The nanobody covers a surface of the flagellar transcriptional regulator FtcR made of an acidic N-terminal loop, hydrophobic side chains from neighboring helices, an arginine-rich loop and the C-terminal end of the sequence shown.

Target: REGSEPEIDGEPLPLPRRERRILEYLASNRGRRVTKTQVFNAIYGIFDEEVEENVVESHISKLRKKLREKLGHDPIDSKRFLGYRLVF

Starting nanobody: QVQLVETGGGLVQPGGSLKLSCAASGSSVSSYEVGWYRQAPGKQRELVATMIGKIVFFSEDSVKGRFTISRDNAKNTVYLQMNSLKPEDTAVYYCNAKDGEAPDLQYWGQGTQVTVSS

Folding the sequences together gives this model.
Amino acid sequence: REGSEPEIDGEPLPLPRRERRILEYLASNRGRRVTKTQVFNAIYGIFDEEVEENVVESHISKLRKKLREKLGHDPIDSKRFLGYRLVF
Amino acid sequence: QVQLVETGGGLVQPGGSLKLSCAASGSSVSSYEVGWYRQAPGKQRELVATMIGKIVFFSEDSVKGRFTISRDNAKNTVYLQMNSLKPEDTAVYYCNAKDGEAPDLQYWGQGTQVTVSS
Repeated sequence: REGSEPEIDGEPLPLPRRERRILEYLASNRGRRVTKTQVFNAIYGIFDEEVEENVVESHISKLRKKLREKLGHDPIDSKRFLGYRLVF
Repeated sequence: QVQLVETGGGLVQPGGSLKLSCAASGSSVSSYEVGWYRQAPGKQRELVATMIGKIVFFSEDSVKGRFTISRDNAKNTVYLQMNSLKPEDTAVYYCNAKDGEAPDLQYWGQGTQVTVSS
């Protein structure tokens, strides 16, 4: 589901490409919790060999902040060791 | 079980507008991902726009800004407002609803024809 920039209430939600791809991945898996490793594999390929999985945590932290600013709440639920899901 | 029925299609001139409606029955779709897809003759069905909570995803920039997806949960109905229509928008438009808790469980309408003729 790589498409154009998403919107909230008719207004653009500008996101860096990695944050947008994470949001799209979580949206595609709505209702299911996905692990950090699954997110990493969905947005990084074999040509990103020097990128560590922990980068996902930084992207998600930034994504949460932007979503909270637009929605008034954080729609990303995380459980330690189990991963992330989009909750509305 | 959810049943979806699309209405609002028709023939319109380029630059015109149409508002499609998708009435859901059987169960509420208020917690579902809802969306619109379209299929032009000889082409595969493609995403137009989907809505999860308040977040709207569009397939491409060419529909963004011209098309608006919305929902009225009290009426269990999803809408697609289409403005500045072009001949390339000619297709059968389908409503889709996907269960947020059971993502493999989804429902489709029978579709409504939109024809934009120059």

Numbering runs sequentially along each chain, not by an antibody scheme. Every structure and outcome here comes from computation, and none from an assay.

At the start, the binder's CDR2 lies along the N-terminal loop, with Val56 and Phe58 making backbone hydrogen bonds to target Glu7 and Ser4. Binder Ile52, Ile55 and Phe57 cover the hydrophobic patch, while CDR1 and CDR3 meet target Arg30. Each mutant is built on the best design so far, called the parent.

Applied to the parent, glutamate in place of Ile52 (CDR2) with aspartate in place of Glu101 (CDR3) strongly disfavors predicted binding. Ile52 packs against target Ala27 and Phe88, whereas Glu101 only grazes target Arg85. The mutant has no reliable pose. Burying a charge against nonpolar groups is the likelier cause, though the mutations are not tested apart. The parent stays.

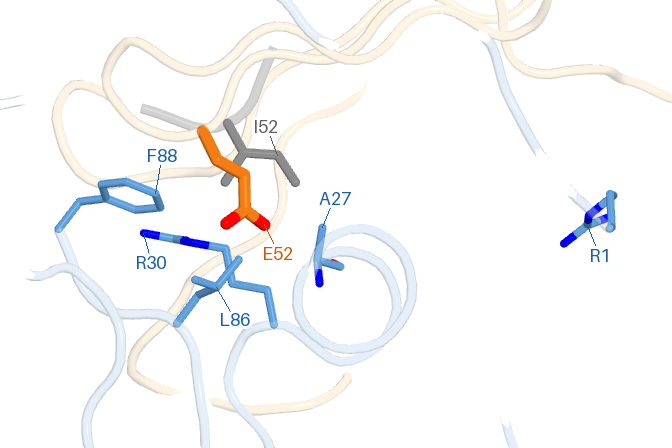
Glutamate in place of Ile52 near target Ala27, Arg30 and Phe88, with the old side chain gray, the new one orange and target residues blue. Throughout, dashed lines are the polar contacts of just the one model drawn; some don't hold up in repeat predictions, and the text doesn't count them.

Adding valine in place of Thr50 and leucine in place of Val56, both in CDR2, should make binding much weaker. Thr50 has no lasting target contact, and Val56 bonds to target Glu7 through its backbone, which leucine could also do. Yet no dependable pose emerges, and the contacts do not explain why. Both mutations are dropped.

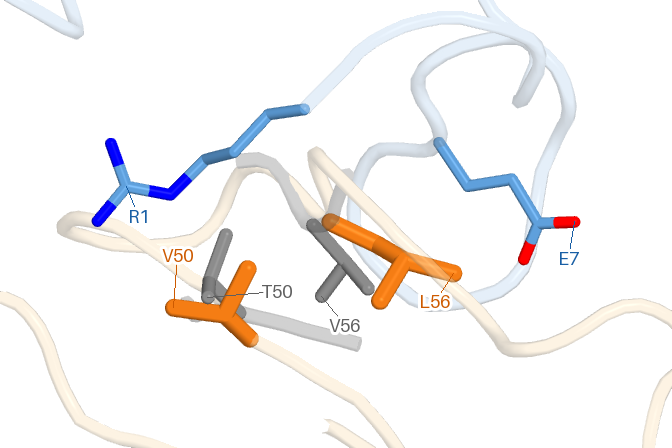
Valine in place of Thr50 and leucine in place of Val56, with target Arg1 and Glu7.

With methionine in place of Gly100 in CDR3, the modelled interaction gains strength over the parent. Glycine only brushes target Arg30 and Gly31, while methionine packs against Arg30. A flexible, nonpolar side chain can lie along the aliphatic stem of an arginine, and this added packing probably accounts for the gain. The mutant becomes the parent.

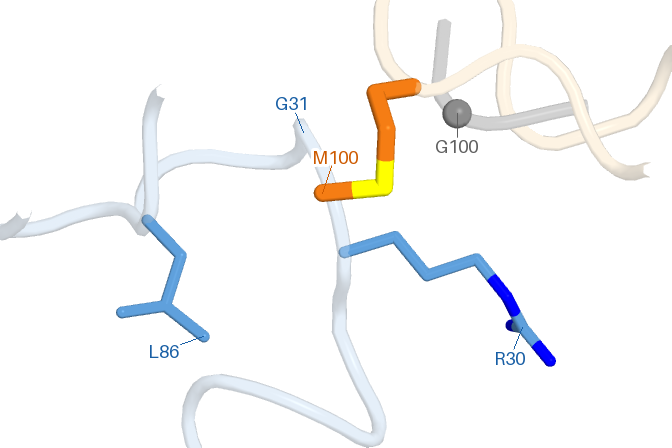
Methionine in place of Gly100, with target Arg30, Gly31 and Leu86.

Between the parent and the mutant with arginine in place of Lys54 (CDR2) and serine in place of Asp99 (CDR3), the better predicted binder is the mutant. Lys54 simply packs on target Leu71. Arginine keeps that packing, hydrogen-bonds to the Leu71 backbone and forms a salt bridge with target Asp9, its broad guanidinium group suiting this acidic edge. Asp99 has no stable contact in this parent, and serine just skims target Arg30. The contacts point to Arg54 without isolating it, and both mutations are kept.

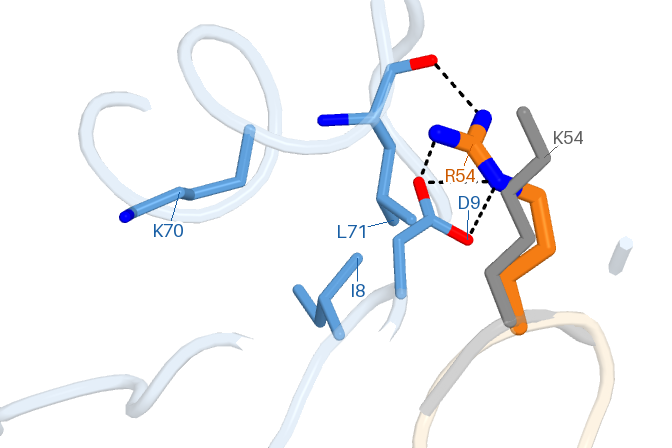
Arginine in place of Lys54, with target Ile8, Asp9, Lys70 and Leu71.

Together, serine in place of Glu33 (CDR1), methionine in place of Val56 (CDR2) and glutamate in place of Gln106 (CDR3) favor predicted binding. Position 33 trades packing and a salt bridge with target Arg30 for hydrogen bonds to it. Met56 retains the backbone bond to target Glu7, and Glu106 lightly touches Arg30, where glutamine had no steady contact. Binder Asn96 gains a hydrogen bond to Arg30, Met100 reaches target Leu86, and the positive charge of binder Lys98 is no longer close to Arg30. The smaller serine may let that arginine settle differently. All three mutations carry forward.

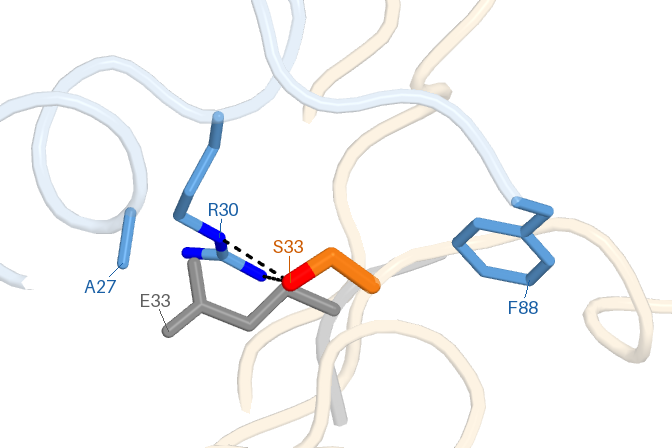
Serine in place of Glu33, with target Ala27, Arg30 and Phe88.

Introducing asparagine in place of Ser31, asparagine in place of Ser33 and glycine in place of Val34, all in CDR1, should weaken binding greatly. Asn33 loses serine's hydrogen bonds to target Arg30, and binder Asn96 loses its own. Positions 31 and 34 give up faint contacts with target Phe88 and Arg30, respectively. Glycine may also loosen the loop, but the blame cannot be divided. The parent is retained.

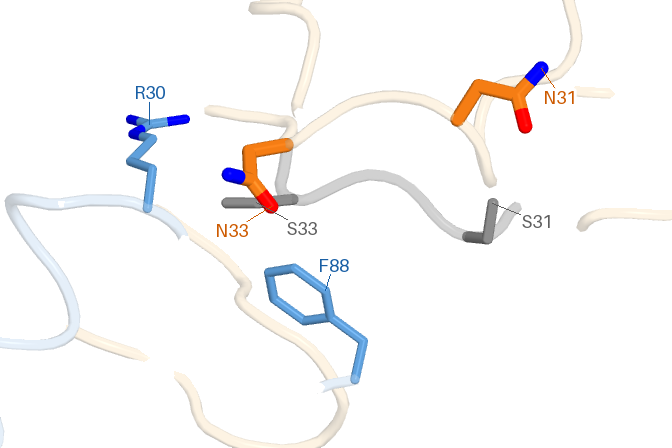
Asparagine in place of both Ser31 and Ser33, with target Arg30 and Phe88.

With threonine in place of Ser33 and leucine in place of Met100, the computed interaction loses strength against the parent. Threonine has a hydroxyl too, but makes none of serine's hydrogen bonds to target Arg30. Leu100 keeps methionine's contacts with target Arg30, Phe88 and Arg85, but exchanges Gly31 and Leu86 for Val87. Branched side chains may fit less well at either site, and neither is adopted.

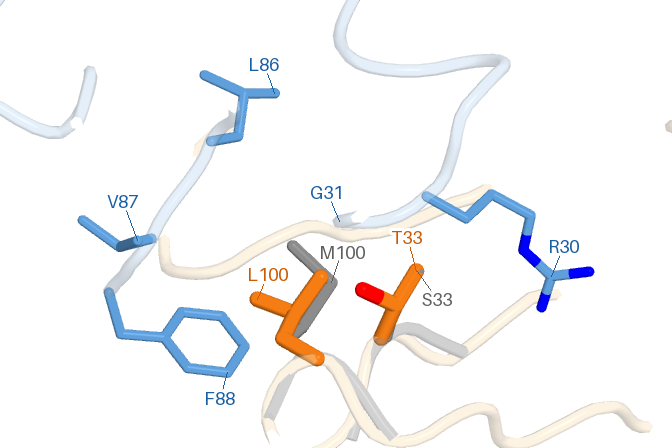
Threonine in place of Ser33 and leucine in place of Met100, with target Arg30, Gly31, Leu86, Val87 and Phe88.

Of the parent and the mutant with glutamine in place of Gly35 (CDR1) and tyrosine in place of Glu106, neither is clearly the better predicted binder. Gln35 adds packing on target Arg30, while Tyr106 lacks even glutamate's light touch there. Binder Ser33 loses its hydrogen bonds to Arg30, and Phe58 its backbone bond to target Ser4. Gains and losses may cancel, and the parent stands.

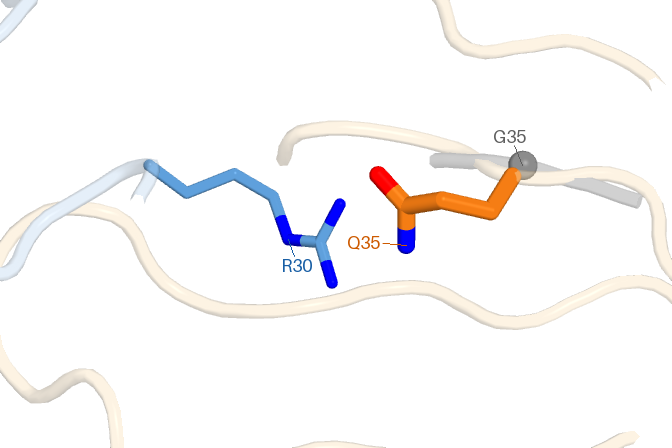
Glutamine in place of Gly35, with target Arg30.

Tyrosine in place of Phe57 (CDR2), combined with alanine in place of Lys98 (CDR3), is about binding-neutral in the prediction. The ring stays on target Ala27 but shifts from Pro6 and Leu23 toward the more polar Glu24 and Ser28, plausibly to suit its hydroxyl. Binder Phe58, Asp61 and Lys64 lose hydrogen bonds to the N-terminal loop. Alanine gives up most of lysine's contact with target Arg30, which binder Thr50 and Ile52 now reach, perhaps in compensation. The parent is unchanged.

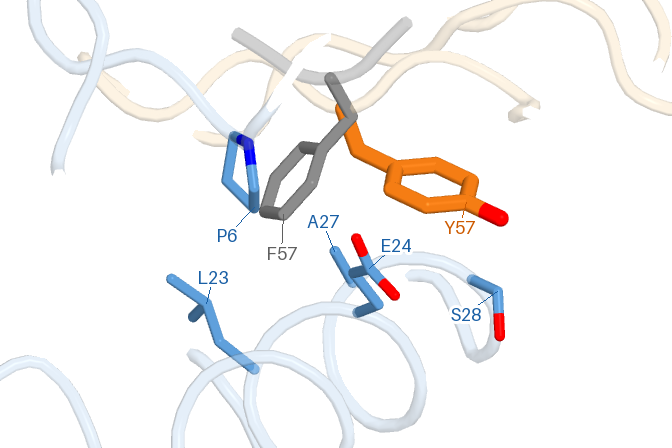
Tyrosine in place of Phe57, with target Pro6, Leu23, Glu24, Ala27 and Ser28.

Adding leucine in place of Ile55 (CDR2) and arginine in place of Lys98 should make binding tighter. Leucine keeps isoleucine's contact with target Ile8 but not Leu71, and neighboring binder Arg54 now packs on target Ile8 and Asp9. Arg98 packs on target Arg30, as lysine does, and adds a hydrogen bond to the backbone of target Asn29. It also sits near the like charges of Arg30 and Arg32, a cost the new contacts apparently outweigh. The pair enters the parent together.

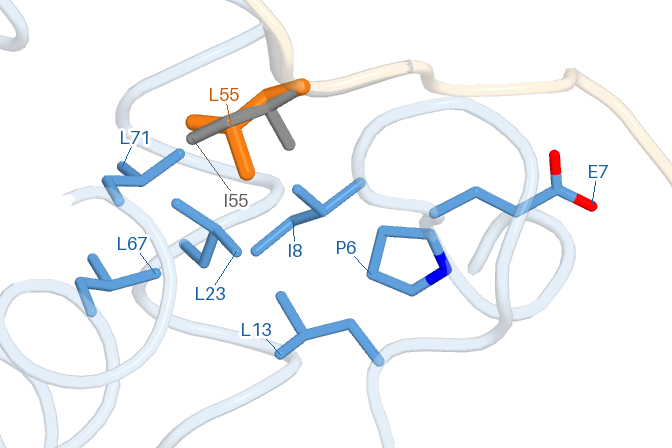
Leucine in place of Ile55, with target Ile8, Leu13, Leu23, Leu67 and Leu71.

With proline in place of Leu55, the predicted interaction loses much of the parent's strength. Leucine packs on target Ile8, and the mutant yields no trustworthy pose. Proline has less reach, lacks a backbone NH and constrains the chain, so it probably disturbs the stretch of CDR2 that pairs with target Glu7 and Asp9. Leucine stays.

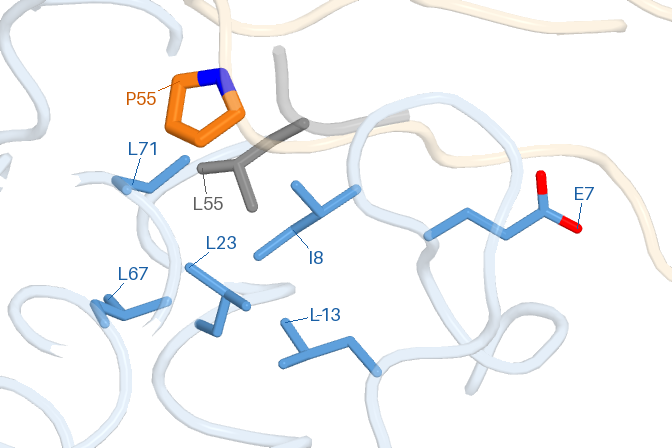
Proline in place of Leu55, laid onto the parent's pose, with target Glu7, Ile8, Leu23 and Leu71.

Between the parent and the mutant with tyrosine in place of Ser33, the parent is by far the better predicted binder. Serine now only grazes target Arg30 and Phe88. Tyrosine packs on both, as well as Gly31 and Val87, and hydrogen-bonds to the Phe88 backbone. However, binder Arg98 loses its hold on target Asn29 and Arg30, and binder Asp61 its bond to target Ser4. The large ring seems to make its contacts at the expense of others, and it is not kept.

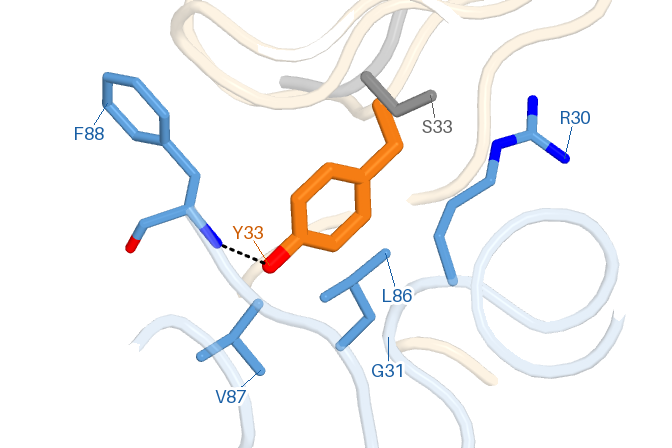
Tyrosine in place of Ser33, with target Arg30, Gly31, Val87 and Phe88.

Applied to the parent, glycine in place of Ser33 with isoleucine in place of Leu55 sharply disfavors predicted binding. Glycine loses the faint contact with target Arg30. Isoleucine regains target Leu71, but binder Arg54 leaves target Ile8 and Arg98 loses its bond to target Asn29. Since earlier parents carry Ile55, suspicion falls more on glycine, without proof. Both are discarded.

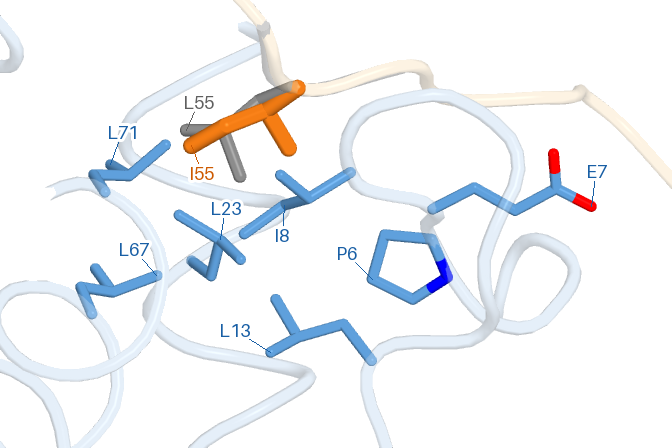
Isoleucine in place of Leu55, with target Ile8, Leu23, Leu67 and Leu71.

Introducing serine in place of Phe58 (CDR2) and glycine in place of Asp104 (CDR3) should make binding far weaker. Serine adds hydrogen bonding to target Ser4 but gives up the ring's packing on Glu7, and binder Asp61 and Lys64 lose hydrogen bonds to that loop. Glycine removes the salt bridge to target Arg32. Both ends of the interface suffer, so either mutation could be responsible. The parent remains.

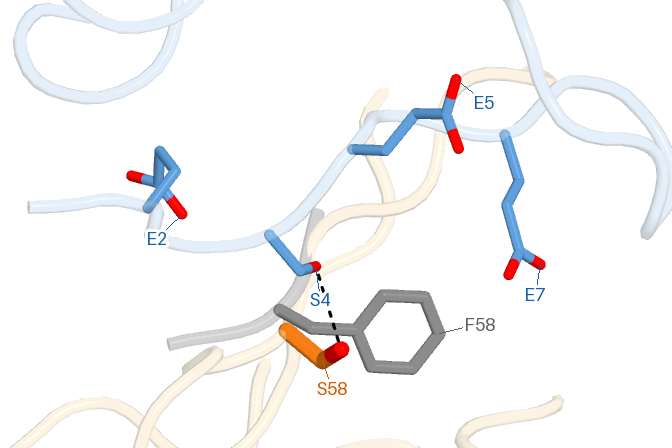
Serine in place of Phe58, with target Glu2, Ser4, Glu5 and Glu7.

With tyrosine in place of Gly53, tyrosine in place of Leu55 and aspartate in place of Pro103, the modelled interaction falls far below the parent's strength. In the parent, Gly53 sits lightly against target Phe88, Leu55 packs on Ile8, and Pro103 in CDR3 packs on Gly31 and Arg32. The mutant finds no convincing pose. Crowding by the rings in CDR2 is one possibility, and loss of proline's rigidity another. None is carried forward.

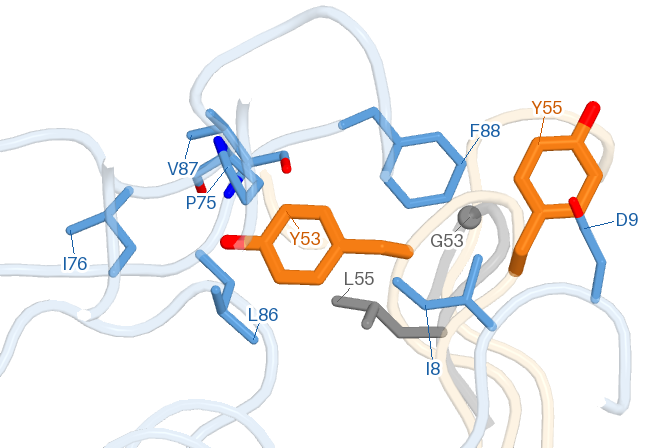
Tyrosine in place of both Gly53 and Leu55, laid onto the parent's pose, with target Ile8, Asp9, Leu86 and Phe88.

Of the parent and the mutant with isoleucine in place of Ser31 and valine in place of Glu101, the parent is predicted to bind much better. The original residues only brush target Phe88 and Arg85, respectively, and their replacements make no lasting contact. Binder Arg98 and Met100 lose hydrogen bonds to target Asn29 and Arg85. The nonpolar, branched residues may reshape the loops, though such slight direct contacts hardly explain so large a drop. The parent is kept.

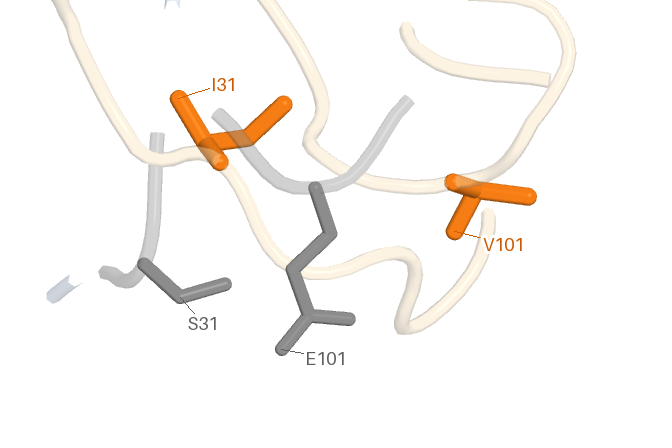
Isoleucine in place of Ser31 and valine in place of Glu101, with the parent laid onto the mutant's pose and no target residue close enough to draw.

That parent is the best design overall, with a confidently modelled interface and far better predicted binding than the start. It carries the mutations Ser33, Arg54, Leu55, Met56, Arg98, Ser99, Met100 and Glu106.

Final nanobody: QVQLVETGGGLVQPGGSLKLSCAASGSSVSSYSVGWYRQAPGKQRELVATMIGRLMFFSEDSVKGRFTISRDNAKNTVYLQMNSLKPEDTAVYYCNARSMEAPDLEYWGQGTQVTVSS

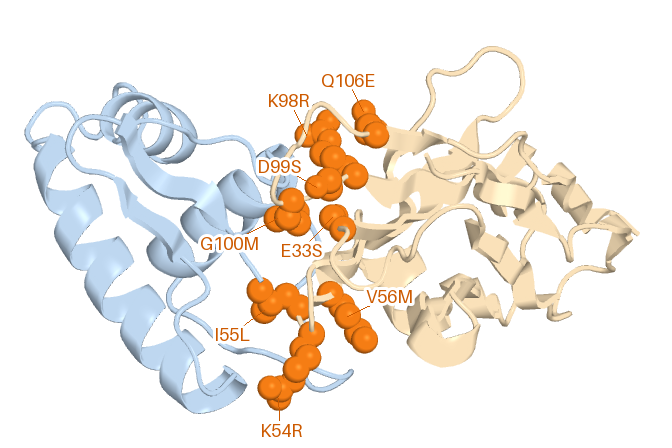
The final complex, with the target pale blue, the binder pale orange and side chains that differ from the start as orange spheres.

Against this target, the predictions favor a CDR2 whose backbone pairs with the N-terminal loop at binder positions 54, 56 and 58, backed by framework Asp61 and Lys64. They favor arginine at 54 for target Asp9 and Leu71, aliphatic side chains at 52 and 55 for target Ala27, Phe88 and Ile8, and aromatic rings at 57 and 58. Around target Arg30, they favor a small serine at 33, a flexible methionine at 100, and Asn96 and Arg98 for hydrogen bonding, with Asp104 and Glu106 forming salt bridges to target Arg32 and Arg30, respectively. Of the gains, only Met100 is tested alone.

The predictions most clearly disfavor proline at 55 and tyrosine at 33. From combined mutants, they also caution against a charge at 52, bulky rings at 53 and 55, nonpolar replacements at 31 and 101, and removing Phe58 and Asp104 together.